Scientist: This site on a GCN5 family acetyltransferase from Janthinobacterium sp. 1_2014MBL_MicDiv mixes charged and greasy side chains across a helix, strands and loops. How does a nanobody cover the nonpolar parts without stranding a charge away from water?

The target sequence is: MKNITVEYRHNFPLDPVDVVRVFDQSGIKRPTDNLPRIARMFAAPCLLLSAWVDNELVGLSRSLTDYAYCCYLSDLAVNRQYQGLGIGKELVKRTQAIIGDEVSLILLAAPDAMSYYPTLDFELAGNAYVVRRKR

The starting nanobody is: QVQLVESGGGLVQPGGRLRLSCAASGFTSDNYLVQWYRQSPGTERELVAAIITGSGSADYGDSVKGRFTISRDNAKTTVYLEMNSLKPEDTATYYCSAIRGRNQYWGRGTQVTVSS

Predicted complex (target, then binder):
Amino acid sequence: MKNITVEYRHNFPLDPVDVVRVFDQSGIKRPTDNLPRIARMFAAPCLLLSAWVDNELVGLSRSLTDYAYCCYLSDLAVNRQYQGLGIGKELVKRTQAIIGDEVSLILLAAPDAMSYYPTLDFELAGNAYVVRRKR
Amino acid sequence: QVQLVESGGGLVQPGGRLRLSCAASGFTSDNYLVQWYRQSPGTERELVAAIITGSGSADYGDSVKGRFTISRDNAKTTVYLEMNSLKPEDTATYYCSAIRGRNQYWGRGTQVTVSS
Repeated sequence: MKNITVEYRHNFPLDPVDVVRVFDQSGIKRPTDNLPRIARMFAAPCLLLSAWVDNELVGLSRSLTDYAYCCYLSDLAVNRQYQGLGIGKELVKRTQAIIGDEVSLILLAAPDAMSYYPTLDFELAGNAYVVRRKR
Repeated sequence: QVQLVESGGGLVQPGGRLRLSCAASGFTSDNYLVQWYRQSPGTERELVAAIITGSGSADYGDSVKGRFTISRDNAKTTVYLEMNSLKPEDTATYYCSAIRGRNQYWGRGTQVTVSS
């Protein structure tokens, strides 16, 4: 059985076309039919981690943080063909290591991921409120 | 101020071993990401290994997997790269890097030369 080597990159610029491909390949629900909107999302200052196999982008995490108090993990996406290899876990662990222990890491889990994040030591926050975007 | 100092480079014969050290200072947390990179003249910088110091979780580039081991000693704030079964193609300047907050910090590098 051949070993798959995953390379992780910190704040490495991503082509929006490649981001769209990974979002679609991961099953995450993002506006991938609107390339300018995806480009705007990734142009904002963020903590961007990416995972690569043979120089192909296979996963990413995009977080918004002040590095002082809070960090919102907005996108965590891994190509389905590479799921089950611990890539998502590593992206989260690297995010935690970078932001440090003075910063809260916050996310909204998709319904089918509700059992996943407790395995990464997230606790369920009963005090979260959201105003949903309309589109 | 964060500082990273590499040491342990040198000349070694093929099949030999070396242990590189990356001593860190100026961190206020014991959980951060450390990476080893290497670069030969005329090539792009290559990621060799990485470790999350809090958990000890490590990963490796394909070209060194099975031969190199990254580890940490948090009491000494030092990350190690143990290099075994060294080959001429491992010849490079080796750099450690640490990421804290908005910044990525680099050491000055240490030379490893594998030659008969």

Colleague: All structures and binding effects here come from computation, and none has been checked by experiment. Numbering runs sequentially along each chain, without an antibody scheme. The nanobody's CDR1 and CDR2 loops meet the target helix bearing E90, R94 and A97. CDR3 reaches target H10, Y67 and I98, and the framework lies against target T5 and E7.

Scientist: Take the starting design as the parent. Its R102, in CDR3, rests against target Y67. What does R102K do?

Colleague: The modelled interaction gets weaker, and no reliable pose emerges. Lysine keeps the positive charge, so charge alone seems insufficient, and the fit against the tyrosine ring may matter more.

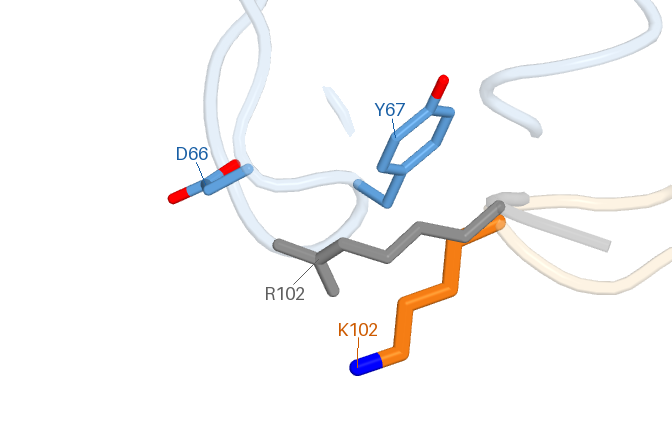
R102K near target D66 and Y67, with the old side chain gray, the new one orange and target residues blue. The close-ups each come from a single predicted structure, whose polar contacts are dashed; the discussion ignores those that don't recur across predictions.

Scientist: Binder N31, in CDR1, touches target A97. How does N31G fare?

Colleague: It is strongly disfavored by the calculation, which cannot place the mutant with confidence. Glycine removes the side chain that meets the helix and may also loosen the loop.

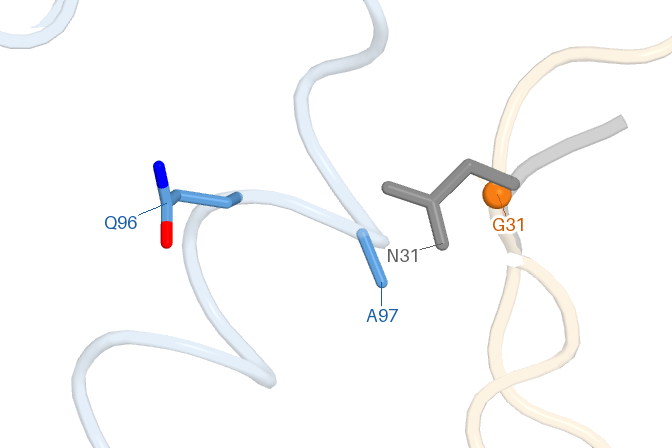
N31G overlaid on the parent's pose, near target Q96 and A97.

Scientist: Nearby, binder S29 has no consistent contact with the target. What about S29R?

Colleague: It is predicted to impair binding greatly, and the binding mode becomes uncertain. The parent's contacts do not explain why.

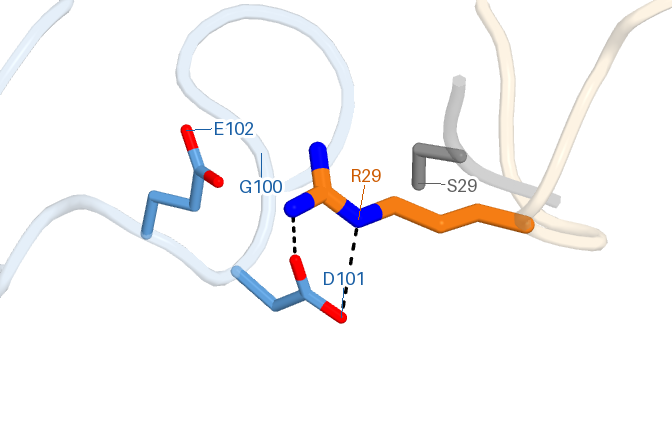
S29R with target G100, D101 and E102.

Scientist: L33 in CDR1 lies against target R94. What happens with L33D?

Colleague: The modelled interaction gets much weaker, with no dependable pose. Aspartate could pair with arginine in principle, but this spot probably needs nonpolar bulk, and shielding a short carboxylate from water is costly.

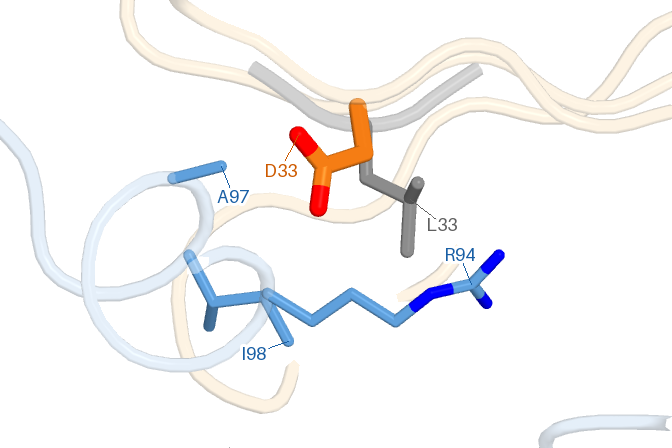
L33D overlaid on the parent's pose, near target R94, A97 and I98.

Scientist: G101 in CDR3 makes a backbone-to-backbone hydrogen bond with target I98. And G101N?

Colleague: That is computed to be highly unfavorable, leaving the complex poorly defined. The backbone bond may require a close approach or a loop shape that suits glycine better than asparagine.

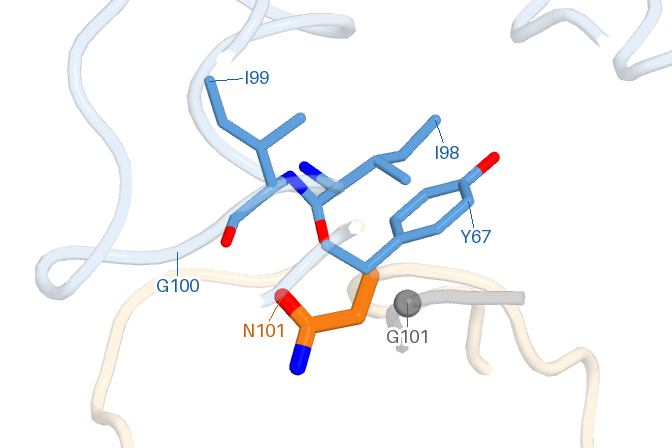
G101N overlaid on the parent's pose, near target Y67, I98, I99 and G100.

Scientist: Back at binder N31 and its contact with target A97, what does N31S give?

Colleague: It underperforms in silico, and its placement is uncertain. Serine is polar but shorter, so together with the glycine result this suggests that asparagine's reach matters.

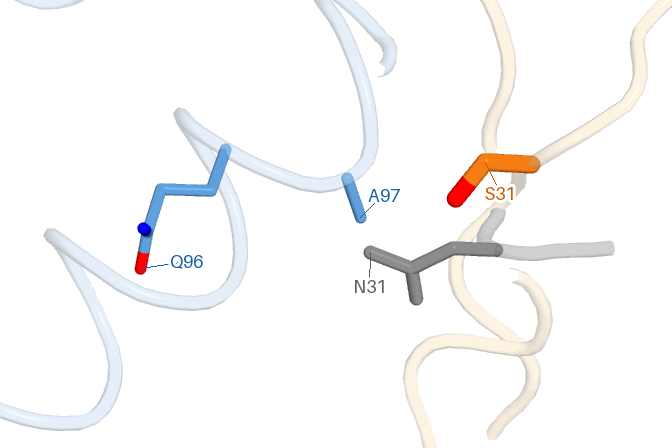
N31S beside target Q96 and A97.

Scientist: D59 in CDR2 touches target Y8 and forms a salt bridge with target R94, while sitting near the like charge of target E90. How does D59I compare?

Colleague: It is strongly disfavored by the calculation, and there is no trustworthy pose to inspect. Removing the charge would ease any repulsion from E90, but losing the salt bridge probably costs far more.

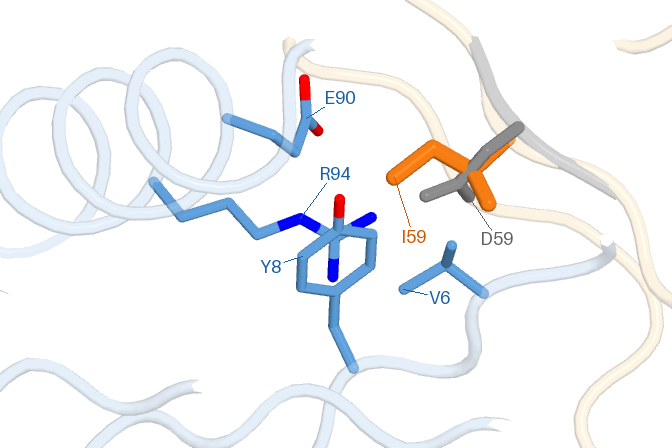
D59I overlaid on the parent's pose, near target V6, Y8, E90 and R94.

Scientist: What about L33P, at the binder leucine that leans on target R94?

Colleague: That substitution is predicted to impair binding severely, and no clear arrangement emerges. Proline offers less reach, lacks a backbone NH and restricts the chain, any of which could disturb this end of CDR1.

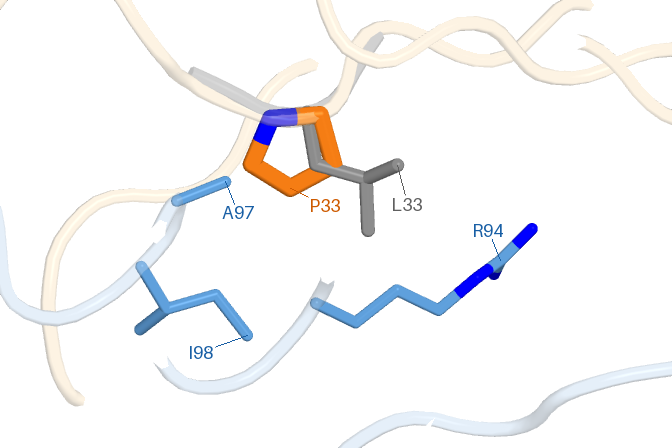
L33P overlaid on the parent's pose, near target R94, A97 and I98.

Scientist: And R102P, where the binder's arginine meets target Y67?

Colleague: The modelled interaction is essentially unchanged, so the starting design remains the parent. Proline also rests on Y67, and binder K65 gains a hydrogen bond to target T5. Position 102 apparently can do without a charge if it supplies a suitable packing surface.

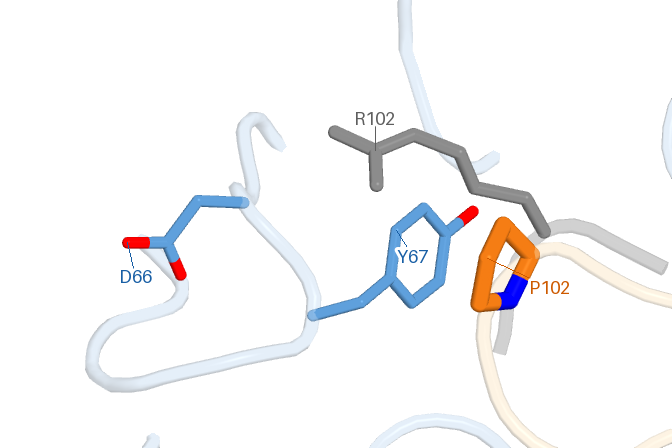
R102P beside target D66 and Y67.

Scientist: A50 in CDR2 only grazes target R94. What does A50G do?

Colleague: It outperforms the parent in silico and is carried forward. Glycine still just brushes R94, while binder K65 gains a hydrogen bond to target T5. That bond also appears with the neutral R102P, so the contacts do not really explain the gain. Perhaps losing the methyl group lets the surfaces settle differently.

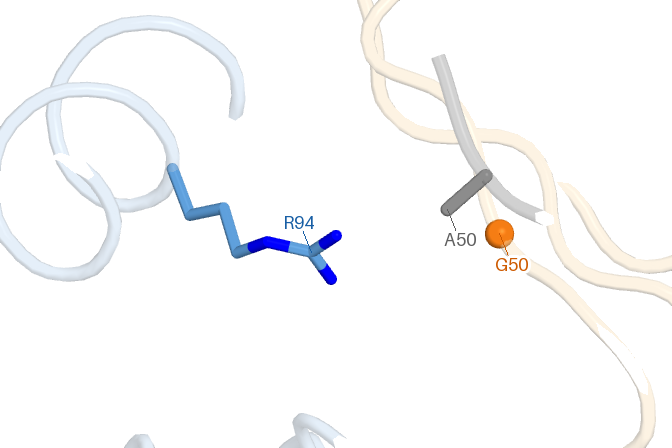
A50G beside target R94.

Scientist: In this A50G parent, S57 of CDR2 hydrogen-bonds to target E90. How does S57Y do?

Colleague: It is computed to be very unfavorable, with no convincing pose. Tyrosine keeps a hydroxyl but holds it much farther out, so it probably misses E90 or crowds the interface.

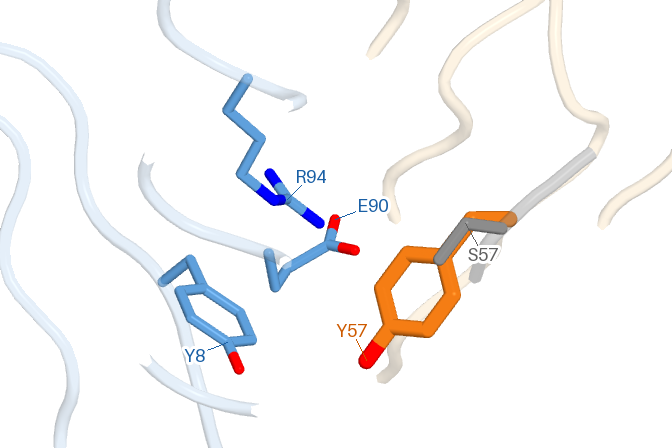
S57Y with target Y8, E90 and R94.

Scientist: Binder L33 now makes only glancing contact with target R94 and I98. What happens with L33W?

Colleague: The modelled interaction gets stronger, and the parent becomes L33W/A50G. Tryptophan nestles against target Y8, R9, H10 and L49 on the strands, and R94 and I98 on the helix. Its broad ring system seems to fill space that leucine leaves open, outweighing the loss of binder I52's contact with target K93.

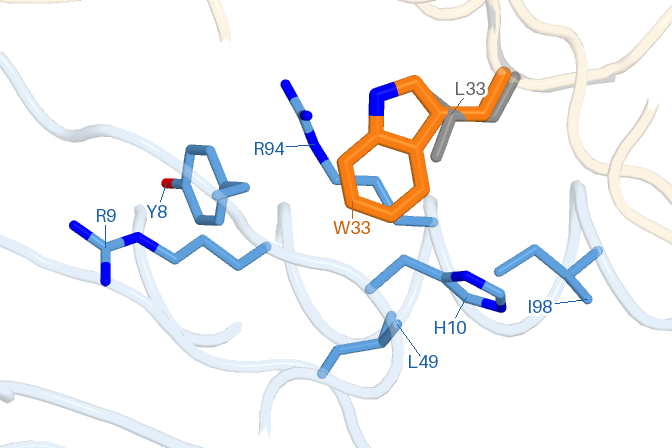
L33W among target Y8, R9, H10, L49, R94 and I98.

Scientist: Here binder R102 lies on target Y67 and also hydrogen-bonds to the backbone of target D66. What about R102G?

Colleague: It underperforms by a wide margin in silico. The hydrogen bond is gone, and glycine hardly reaches Y67. Since proline is tolerated in the starting design, lost packing or added loop flexibility is a likelier cause than lost charge.

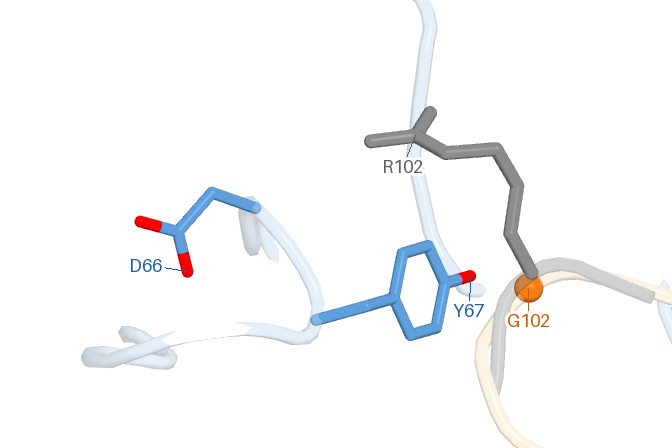
R102G beside target D66 and Y67.

Scientist: Binder W33 spans the target's strands and helix, from Y8 across to I98. How does W33Y compare?

Colleague: It is disfavored by the calculation, so tryptophan stays. Tyrosine hydrogen-bonds to target R94 and sits against R94 and I98, but gives up the packing on the strands. Elsewhere, binder Q35 and D62 gain hydrogen bonds to the backbones of target Y8 and D54 respectively, and binder I52 regains target K93, while binder D59 loses its bond to the Y8 backbone. The gains apparently cannot replace the larger ring's coverage.

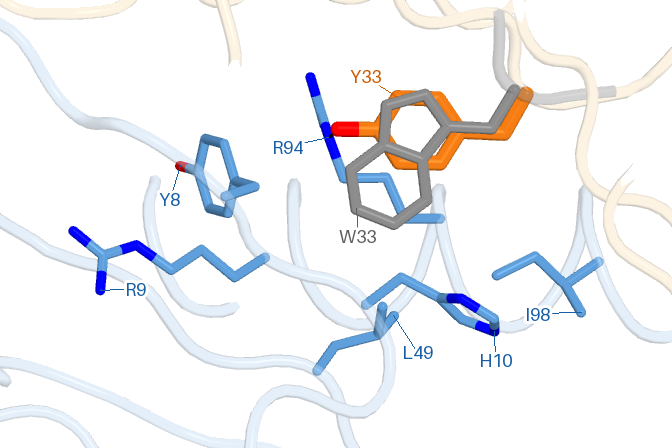
W33Y among target Y8, R9, H10, L49, R94 and I98.

Scientist: The parent's D59 has that backbone bond, contact with target Y8 and the salt bridge to target R94. What does D59N do?

Colleague: The modelled interaction gets far weaker. Asparagine merely skims target V6, Y8 and R94. Binder W33 loses its packing on target L49, and binder K65 on target T5, although binder D62 now touches and hydrogen-bonds to T5. Because asparagine is nearly the same size as aspartate, the negative charge looks like the anchor.

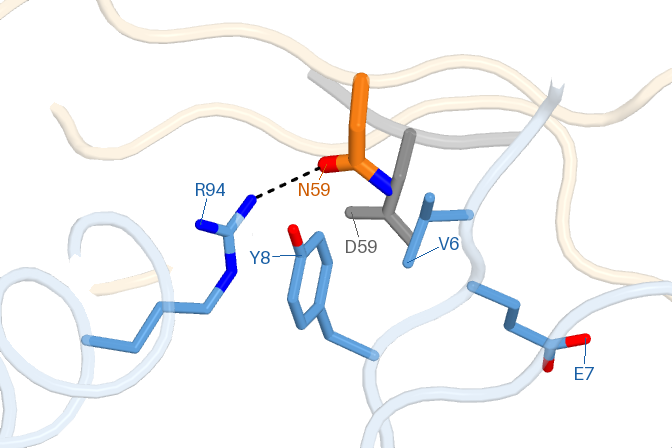
D59N with target V6, E7, Y8 and R94.

Scientist: I52 in CDR2 presses against target R94. And I52S?

Colleague: It is predicted to impair binding sharply, and the mutant cannot be placed reliably. Isoleucine probably covers the hydrocarbon portion of the arginine, which small, polar serine would do poorly.

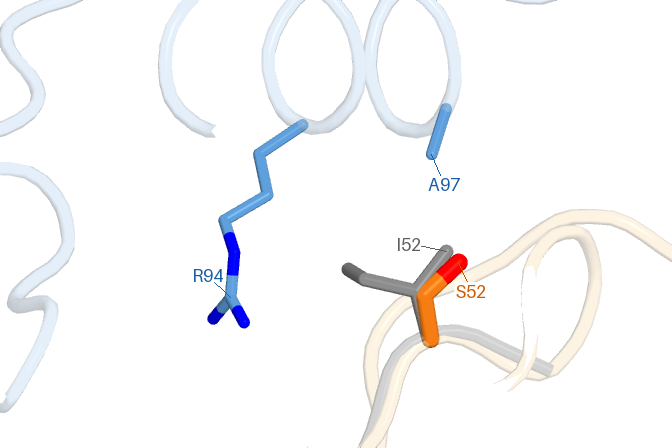
I52S overlaid on the parent's pose, near target R94 and A97.

Scientist: What about D59G, at the binder aspartate that engages target Y8 and R94?

Colleague: It is computed to be strongly unfavorable, with no well-defined pose. Like isoleucine and asparagine, glycine lacks the carboxylate, which again points to the salt bridge.

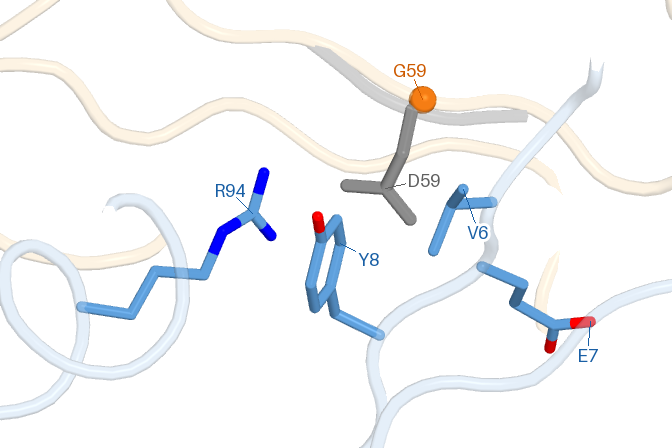
D59G overlaid on the parent's pose, near target V6, E7, Y8 and R94.

Scientist: Which design comes out best overall?

Colleague: L33W/A50G is strongly favored over the starting nanobody by the calculation, though confidence in its predicted interface is only moderate.

Its sequence is: QVQLVESGGGLVQPGGRLRLSCAASGFTSDNYWVQWYRQSPGTERELVAGIITGSGSADYGDSVKGRFTISRDNAKTTVYLEMNSLKPEDTATYYCSAIRGRNQYWGRGTQVTVSS

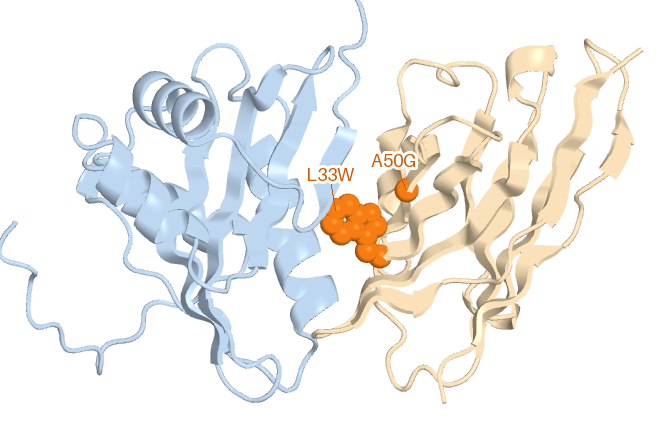
The whole final complex, with the target pale blue, the binder pale orange and the L33W/A50G positions as orange spheres.

Scientist: So what does this target want from a binder?

Colleague: The predictions favor an interface built around target R94. On the binder, that means aspartate at 59 to pair with its charge, a nonpolar side chain such as isoleucine at 52 to lie against it, and tryptophan at 33 to bridge from the helix to the strands. Glycine is preferred to alanine at 50, for unclear reasons.

Around that core, they favor binder S57 for hydrogen bonding to target E90, binder N31 against target A97, and binder G101 for the backbone bond to target I98. Position 102 appears to need a side chain that fits against target Y67, as arginine does and as proline does in the starting design.

They argue against removing the charge at 59, placing aspartate or proline at 33, shrinking 31 or 52, and putting lysine or glycine at 102. The bulkier replacements at 29, 57 and 101 are also computed to be unfavorable, so added size seems to pay only where the target has room for it.